Mutating a nanobody against a DNA repair methyltransferase

The target is methylated-DNA--[protein]-cysteine S-methyltransferase from Eubacteriales.

Target sequence: METMIQELIKKNIPYTIDLTLPAAIELTQYFRGRRHNFTVPVDIQGTKFQLQVWNALRDIPYGQTASYKDIALRIGRPNSFRAVGQACGANPVPIIIPCHRVLTSDGRLGGFSSGIEKKIALLNLEGYLA

Starting nanobody, numbered sequentially rather than by an antibody scheme: QVQLAESGGGLVQAGGSLRLSCAASGRTDSLNNMGWFRQAPGKERDFVAGIWIGDGITYYADSVKGRFTITRDNYKNTLYLQMDSLKPEDTAVYYCKGAVHIEGSLGDEFVWGQGTLVTVSS

The two are predicted to dock like this:
């Protein structure tokens, strides 16, 4: 448990809520390449729009990506892809809610709250192009 | 759809160089990312190098850093792998992989080339 929290800090991936023991176990398994899907419940707060975006992000498969535009379409707000990007940046539990799996429609990395290098590292861990 | 075709493999002495090519054809405007993988006899397919096409950001497996260079010619839709200072352990079938964006989908389609053999003799 303590080692997992230290690993998150070392990777400089921000989180805004305390991790439960089950969540820490699942994140450890994820970083070791053994877990592709998270099963822990996530009790996070946000605007209705943010919650719609964050829920849709969980449908992006491990090792795959979607565009901000694809997410906007999924939630019934096709013209809101910039706002989708802002909601992705406000994600309080990166990795568990996989905002790192979102790219622009032409495949550019866009933004990531912990930096582009960490977004690349997470996608590589998942086998996207690694 | 997108098709990938590798070329440029062959036999080379240790310390030598080769340049691999991967020509992309079809709906190439839907290719977001490309990379090189290799599979040595009896081993699993391993990552070699990748490129984020829109950003131009490249990344490499530790075993090839400083020796291999990935580049892309956007006009020709061709991915290159310049391999320098080759070692016998670089012997493998080299595969090109592409990530294809499917509009409206939450997920990608991945495409592979047929592979090109590189043999590095000592």

Every structure and every effect on binding described here is a computed prediction, not a measurement.

Problem. Up, down, or flat: predicted binding after the binder mutations N33M and D55H?

Solution. Down. In CDR1, Met33 still rests against target Tyr128 and Leu129 but lacks the hydrogen bond Asn33 makes to Tyr128. In CDR2, His55 stays against target Leu109 but gives up Asp55's bond to that backbone and its contact with target Arg108. Either mutation could be responsible. The starting design remains the parent, the best design so far, from which each mutant is made and against which it is judged.

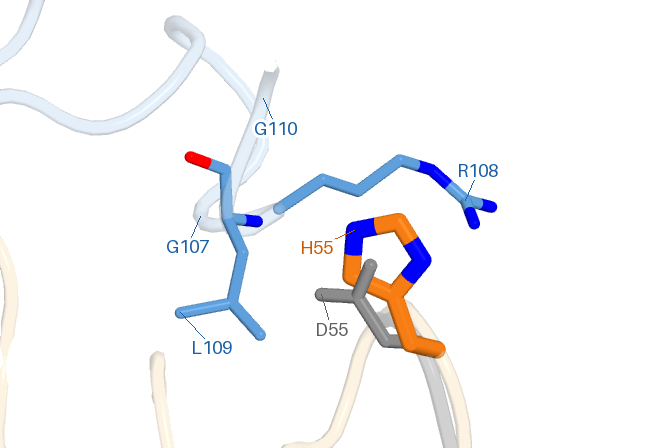
D55H near target Arg108 and Leu109, with the old side chain in gray, the new one in orange and target residues in blue. Here and below, any dashes link polar atoms that lie close in one sampled model; the description keeps to bonds found in a majority of the models.

Problem. What is your best estimate: does S105Y strengthen, weaken or preserve binding?

Solution. Preserves it, by this estimate. The binder's CDR3 Ser105 only grazes target Ala66 and Asp70, and tyrosine does no more. The ring apparently finds nothing to settle against, and the parent is unchanged.

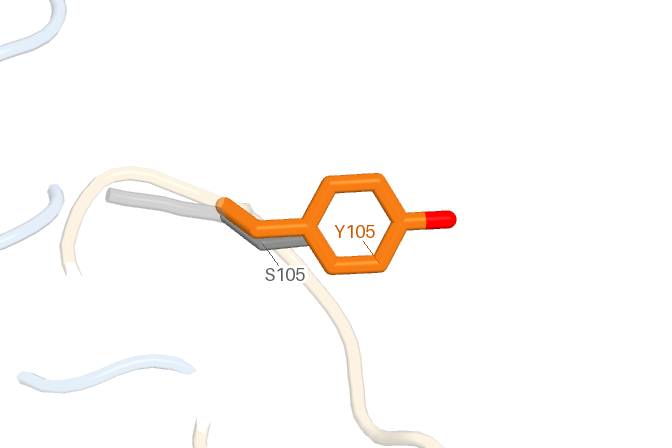
S105Y, with no target residue near enough to be drawn.

Problem. Should we expect W52Y with G107I to leave binding intact, or change it?

Solution. Leave it about intact, the prediction says. In CDR2, Tyr52 keeps tryptophan's contacts with target Leu109, Ile120, Leu123 and Tyr128 but no longer reaches Leu103. In CDR3, Ile107 leans on target Gln64, while glycine's backbone hydrogen bond to target Thr65 disappears. The pair alone cannot tell us whether both mutations are neutral or their effects cancel. Neither is kept.

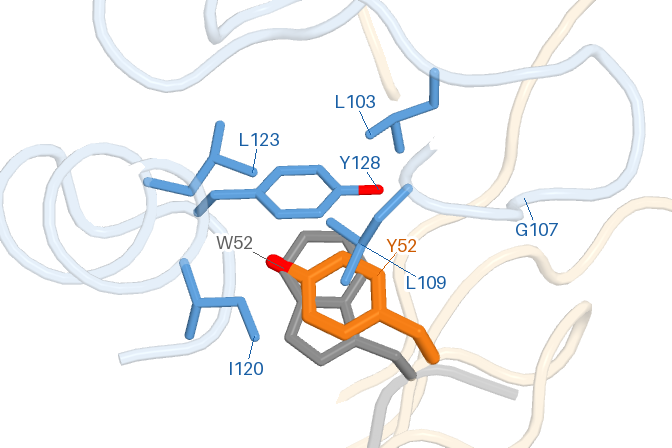
W52Y among target Leu103, Leu109, Ile120, Leu123 and Tyr128.

Problem. Up, down, or flat: modelled binding after F110A?

Solution. Down. Phe110 in the binder's CDR3 lies against target Tyr128, whereas alanine makes no lasting contact with the target. A methyl group is probably too small to replace the ring, so the parent keeps phenylalanine.

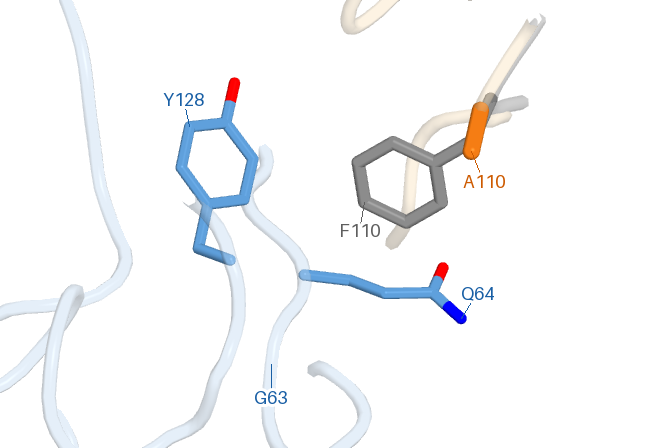
F110A beside target Gly63, Gln64 and Tyr128.

Problem. Would you estimate that E103I strengthens, weakens or preserves binding?

Solution. Probably weakens it, by this estimate. The binder's CDR3 Glu103 brushes target Lys69 and Asp70, and isoleucine brushes only Asp70. Removing a negative charge near the lysine may cost some attraction, but such faint contacts explain little. The mutation is dropped.

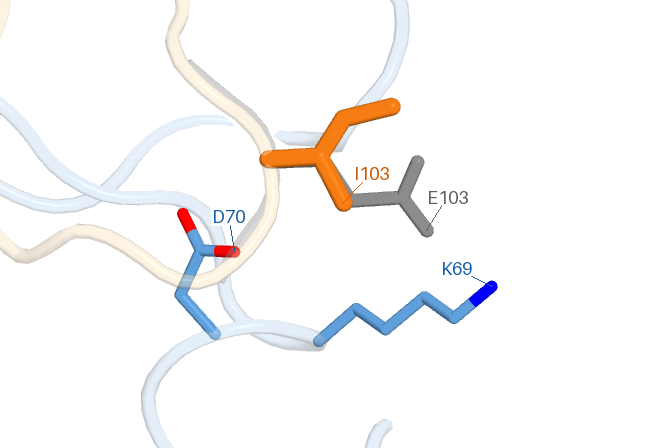
E103I near target Lys69 and Asp70.

Problem. Should we expect H101L to leave binding intact, or change it?

Solution. Change it, for the worse, in the prediction. The binder's CDR3 His101 sits lightly against target Ser67, Asp70 and Ser105. Leucine makes firmer contact with target Ala66 and Ser105, but binder Asp55 and Ile57 lose their packing against target Leu109 and Ile120. A hydrocarbon side chain may suit this polar patch poorly, or may shift CDR2. Histidine stays.

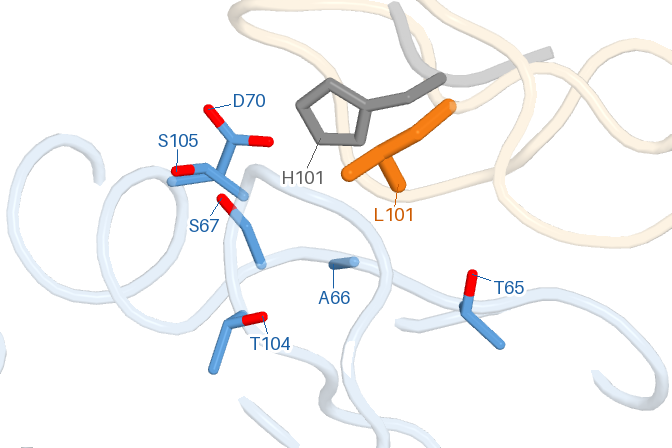
H101L with target Ala66, Ser67, Asp70 and Ser105.

Problem. Up, down, or flat: computed binding after L106M and D108E, both in CDR3?

Solution. Down. Binder Leu106 nestles among target Asp59, Ile60, Ala66, Asp70 and Arg74; methionine keeps only the first two and adds Ile71. Binder Glu108 retains aspartate's hydrogen bonds to target Gln64 and Thr65 and adds one to Tyr128, while CDR2 loses some packing. Branched leucine may fill its site better, but the two effects cannot be separated. The parent stands.

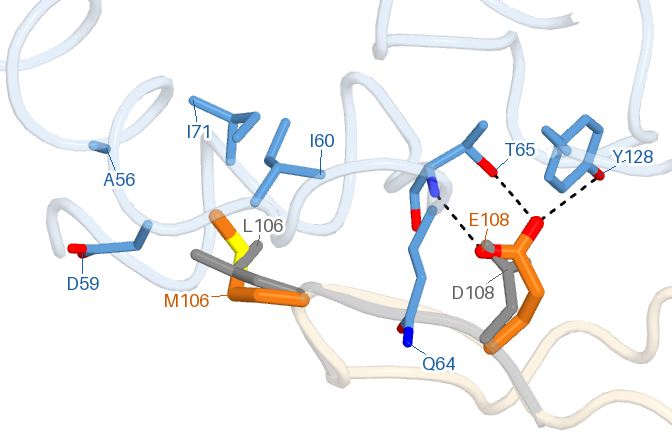
L106M and D108E with target Asp59, Ile60, Gln64, Thr65, Ile71 and Tyr128.

Problem. By your best estimate, do G35V and H101Y together strengthen, weaken or preserve binding?

Solution. They weaken it greatly, by this estimate. Binder Tyr101 forms hydrogen bonds to target Ser67 and Asp70, which histidine only skims. In CDR1, Val35 hardly meets target Leu129, like the glycine it replaces, yet nearby binder Asn33 loses its packing against target Tyr128 and Leu129. Added bulk at either position may unsettle the fit by more than the new bonds repay. Both mutations are discarded.

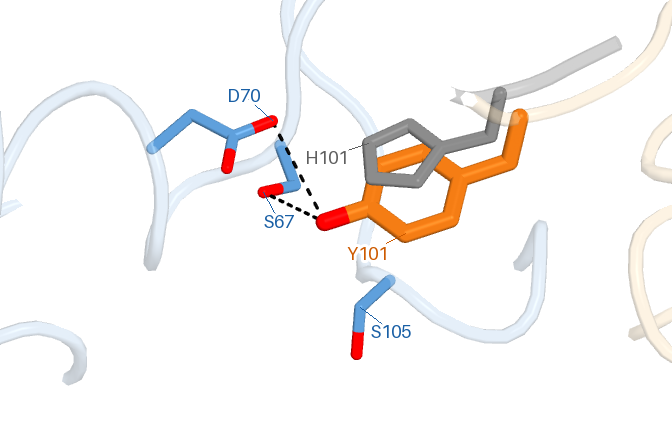
H101Y beside target Ser67, Asp70 and Ser105.

Problem. Should we expect D55L to leave binding intact, or change it?

Solution. Change it, and much for the worse, as modelled. Binder Asp55 lies against target Arg108 and Leu109 and hydrogen-bonds to the Leu109 backbone. Leucine, though similar in shape, holds none of these contacts. This suggests that the site needs a hydrogen bond acceptor, ideally a negative one given the neighbouring arginine. The parent keeps aspartate.

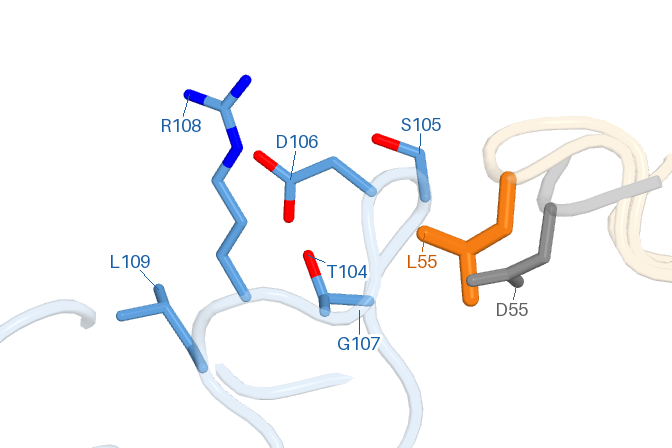
D55L along the target stretch from Thr104 to Leu109.

Problem. Up, down, or flat: predicted binding after S105R?

Solution. Flat. Arginine could in principle pair with target Asp70, but like serine it stays at the fringe of that residue and Ala66. This binder position seems to contribute little, and the mutation is not adopted.

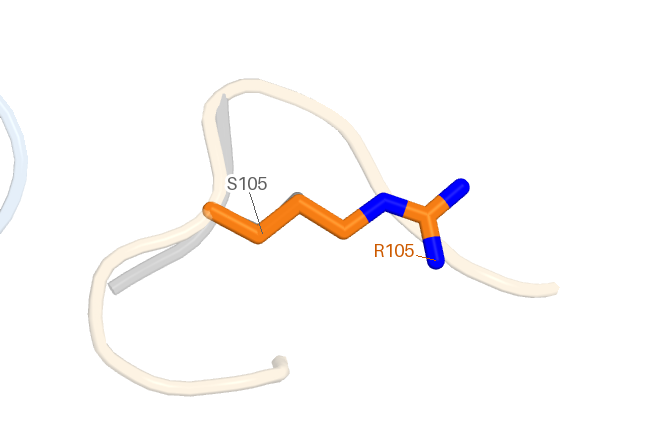
S105R, with no target residue within drawing distance.

Problem. What is your best estimate: does D55W strengthen, weaken or preserve binding?

Solution. Weakens it, by this estimate. Binder Trp55 touches target Arg108 and reaches Ile116, but loses aspartate's packing and hydrogen bond with target Leu109. The broad ring apparently cannot make up for that polar anchor, so the parent is retained.

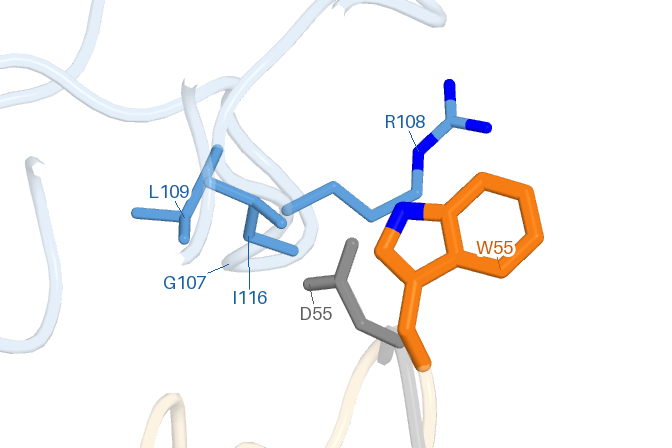
D55W with target Arg108, Leu109 and Ile116.

Problem. Should we expect F110M to leave binding intact, or change it?

Solution. Change it, for the worse, according to the prediction. Binder Met110 contacts target Tyr128 just as phenylalanine does, so no lost partner explains the drop. Taken with the alanine mutant, it suggests that a flat, rigid ring suits this tyrosine best. Phenylalanine stays.

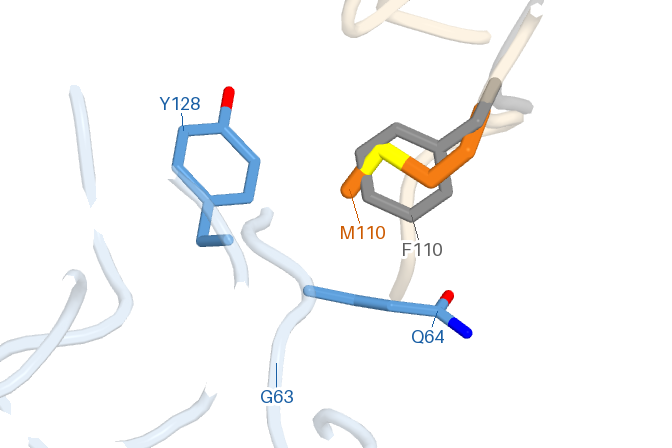
F110M beside target Gly63, Gln64 and Tyr128.

Problem. Up, down, or flat: modelled binding after N32T and N33M in CDR1?

Solution. Flat. Binder Thr32 keeps asparagine's contact with target Gly107. Binder Met33 still touches target Tyr128 but loses the hydrogen bond to it and the contact with Leu129. New backbone bonds from binder Gly54 to target Asp106 and Gly107 may compensate, although other CDR2 packing is lost. The parent does not change.

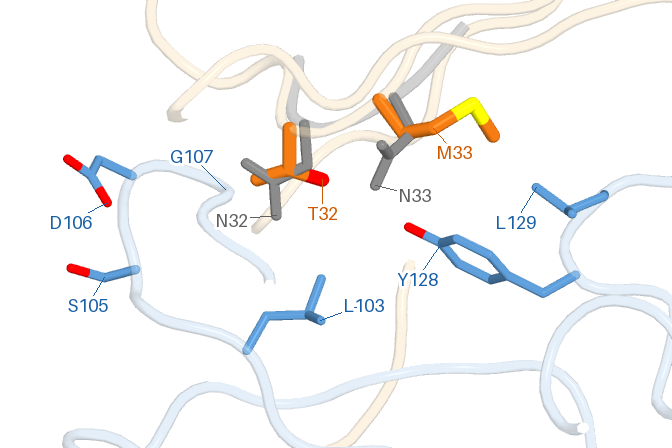
N32T and N33M near target Asp106, Gly107, Tyr128 and Leu129.

Problem. Would you estimate that W52Y alone strengthens, weakens or preserves binding?

Solution. Strengthens it, by this estimate, and this mutant becomes the parent. Binder Tyr52 lets go of target Leu103 while keeping Leu109, Ile120, Leu123 and Tyr128. The contacts give no clear reason for the gain, though the smaller ring may sit more easily in this largely hydrophobic patch. Since the same mutation is flat when paired with G107I, the isoleucine probably cancels its benefit.

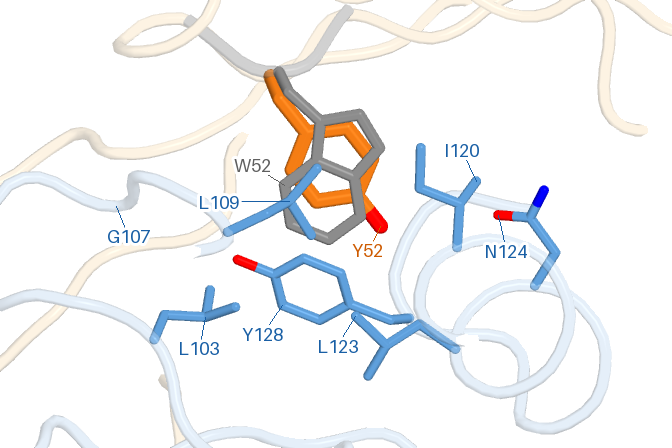
W52Y among target Leu103, Leu109, Ile120, Leu123, Asn124 and Tyr128.

Problem. Should we expect N33A to leave binding intact, or change it?

Solution. Leave it intact, as computed. Binder Ala33 cannot make asparagine's hydrogen bond to target Tyr128 but still touches Tyr128 and Leu129. Binder Asn32 and Tyr52 also pick up contacts with target Leu103 and Leu129, respectively. The bond seems dispensable, or at least replaceable. With no gain, the W52Y parent stands.

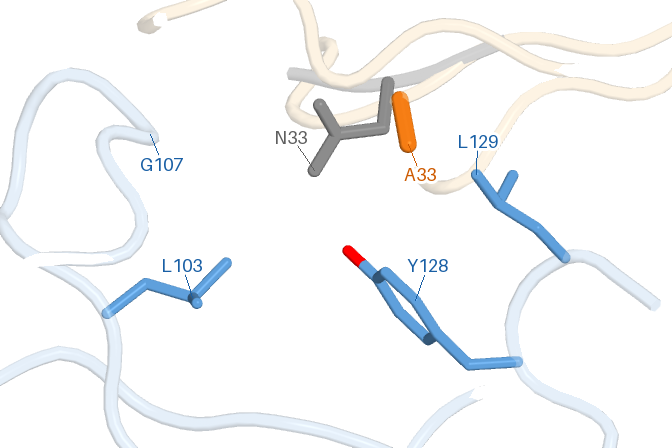
N33A with target Leu103, Gly107, Tyr128 and Leu129.

Problem. Up, down, or flat: predicted binding after S105K and G107V?

Solution. Down. Binder Lys105 is as peripheral as serine. Binder Val107 meets target Pro61 and Gln64 but forfeits glycine's backbone bond to Thr65, and binder Asn33 and Lys97 lose their hydrogen bonds to target Tyr128. The tolerance of binder position 105 and the G107I result make valine the likelier cause, although it is not tested alone. Neither mutation is kept.

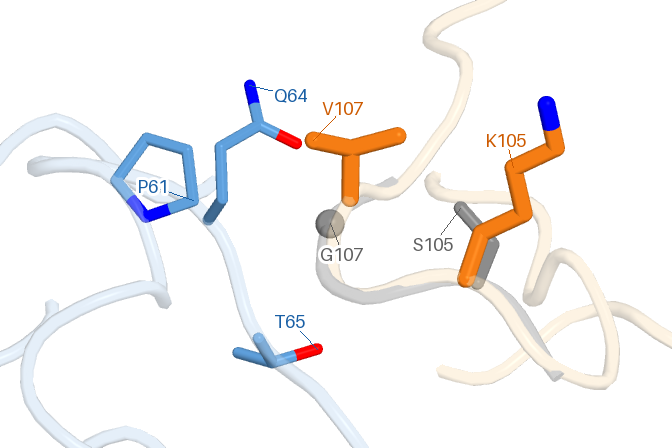
G107V and S105K with target Pro61, Gln64 and Thr65.

Problem. By your best estimate, do D55E and D108N together strengthen, weaken or preserve binding?

Solution. They strengthen it, by this estimate, and both join W52Y in the parent. Binder Glu55 keeps the charge, the contact with target Arg108 and the bond to the Leu109 backbone, and adds packing against Leu109 that aspartate lacks in the W52Y parent. Binder Asn108 sheds a charge and keeps the bonds to target Gln64 and Thr65, trading packing against Thr65 for another backbone bond to it. Binder Asn33 also gains a bond to the backbone of target Gly107. Either mutation, or both, could supply the gain.

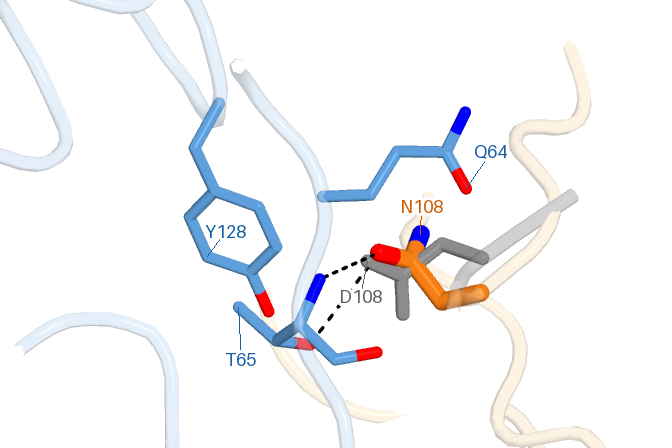
D108N beside target Gln64, Thr65 and Tyr128.

Problem. Should we expect Y52F to leave binding intact, or change it?

Solution. Leave it intact, in the prediction. In the current parent, binder Tyr52 hydrogen-bonds to target Asn124. Phenylalanine loses that bond but keeps the packing against target Leu109, Ile120, Tyr128 and Leu129, suggesting that the ring matters more than its hydroxyl. The parent keeps tyrosine.

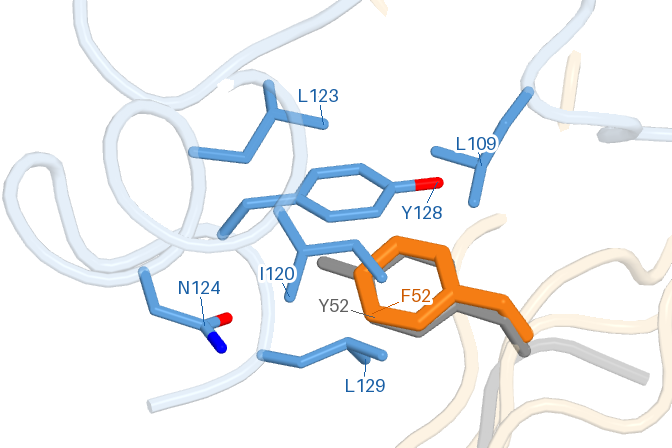
Y52F among target Leu109, Ile120, Asn124, Tyr128 and Leu129.

The best design overall carries W52Y, D55E and D108N. It is predicted to bind far better than the starting nanobody, and its interface is modelled with confidence.

Final sequence: QVQLAESGGGLVQAGGSLRLSCAASGRTDSLNNMGWFRQAPGKERDFVAGIYIGEGITYYADSVKGRFTITRDNYKNTLYLQMDSLKPEDTAVYYCKGAVHIEGSLGNEFVWGQGTLVTVSS

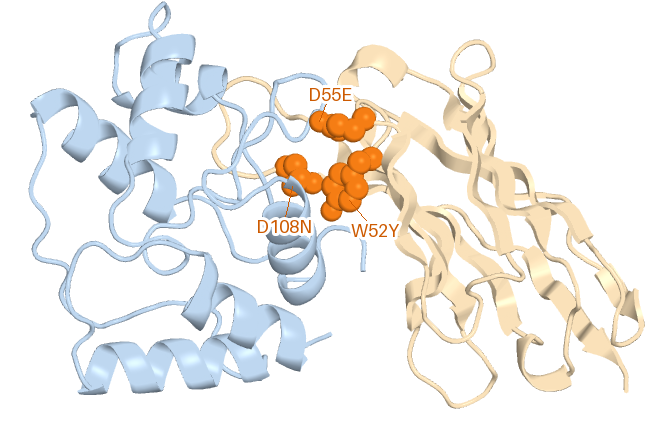
The whole final complex, with the target in pale blue, the binder in pale orange and the side chains that differ from the start as orange spheres.

Against this target, the predictions favor a binder that surrounds target Tyr128 and Leu129 with aromatic side chains. That means phenylalanine at binder position 110 and tyrosine or phenylalanine rather than tryptophan at 52, supported by the untested framework residues Phe37 and Phe47. At binder position 55 they favor an acidic side chain that can bond to the target Leu109 backbone beside Arg108.

Along the binder's CDR3, they favor glycine at 107 and a short polar side chain at 108, asparagine in the best design, for hydrogen bonds to target Gln64 and Thr65. Binder Leu106, His101 and probably Glu103 are best left in place, while binder positions 105 and 33 allow some variety.

The predictions argue against replacing the binder's acid at 55 with a hydrophobic residue, removing the ring at 110 and, on less direct evidence, putting a branched side chain at 107. They also give reason to distrust new contacts that come at the expense of existing ones, since several mutants gain partners at one site, lose them elsewhere and are expected to bind less well.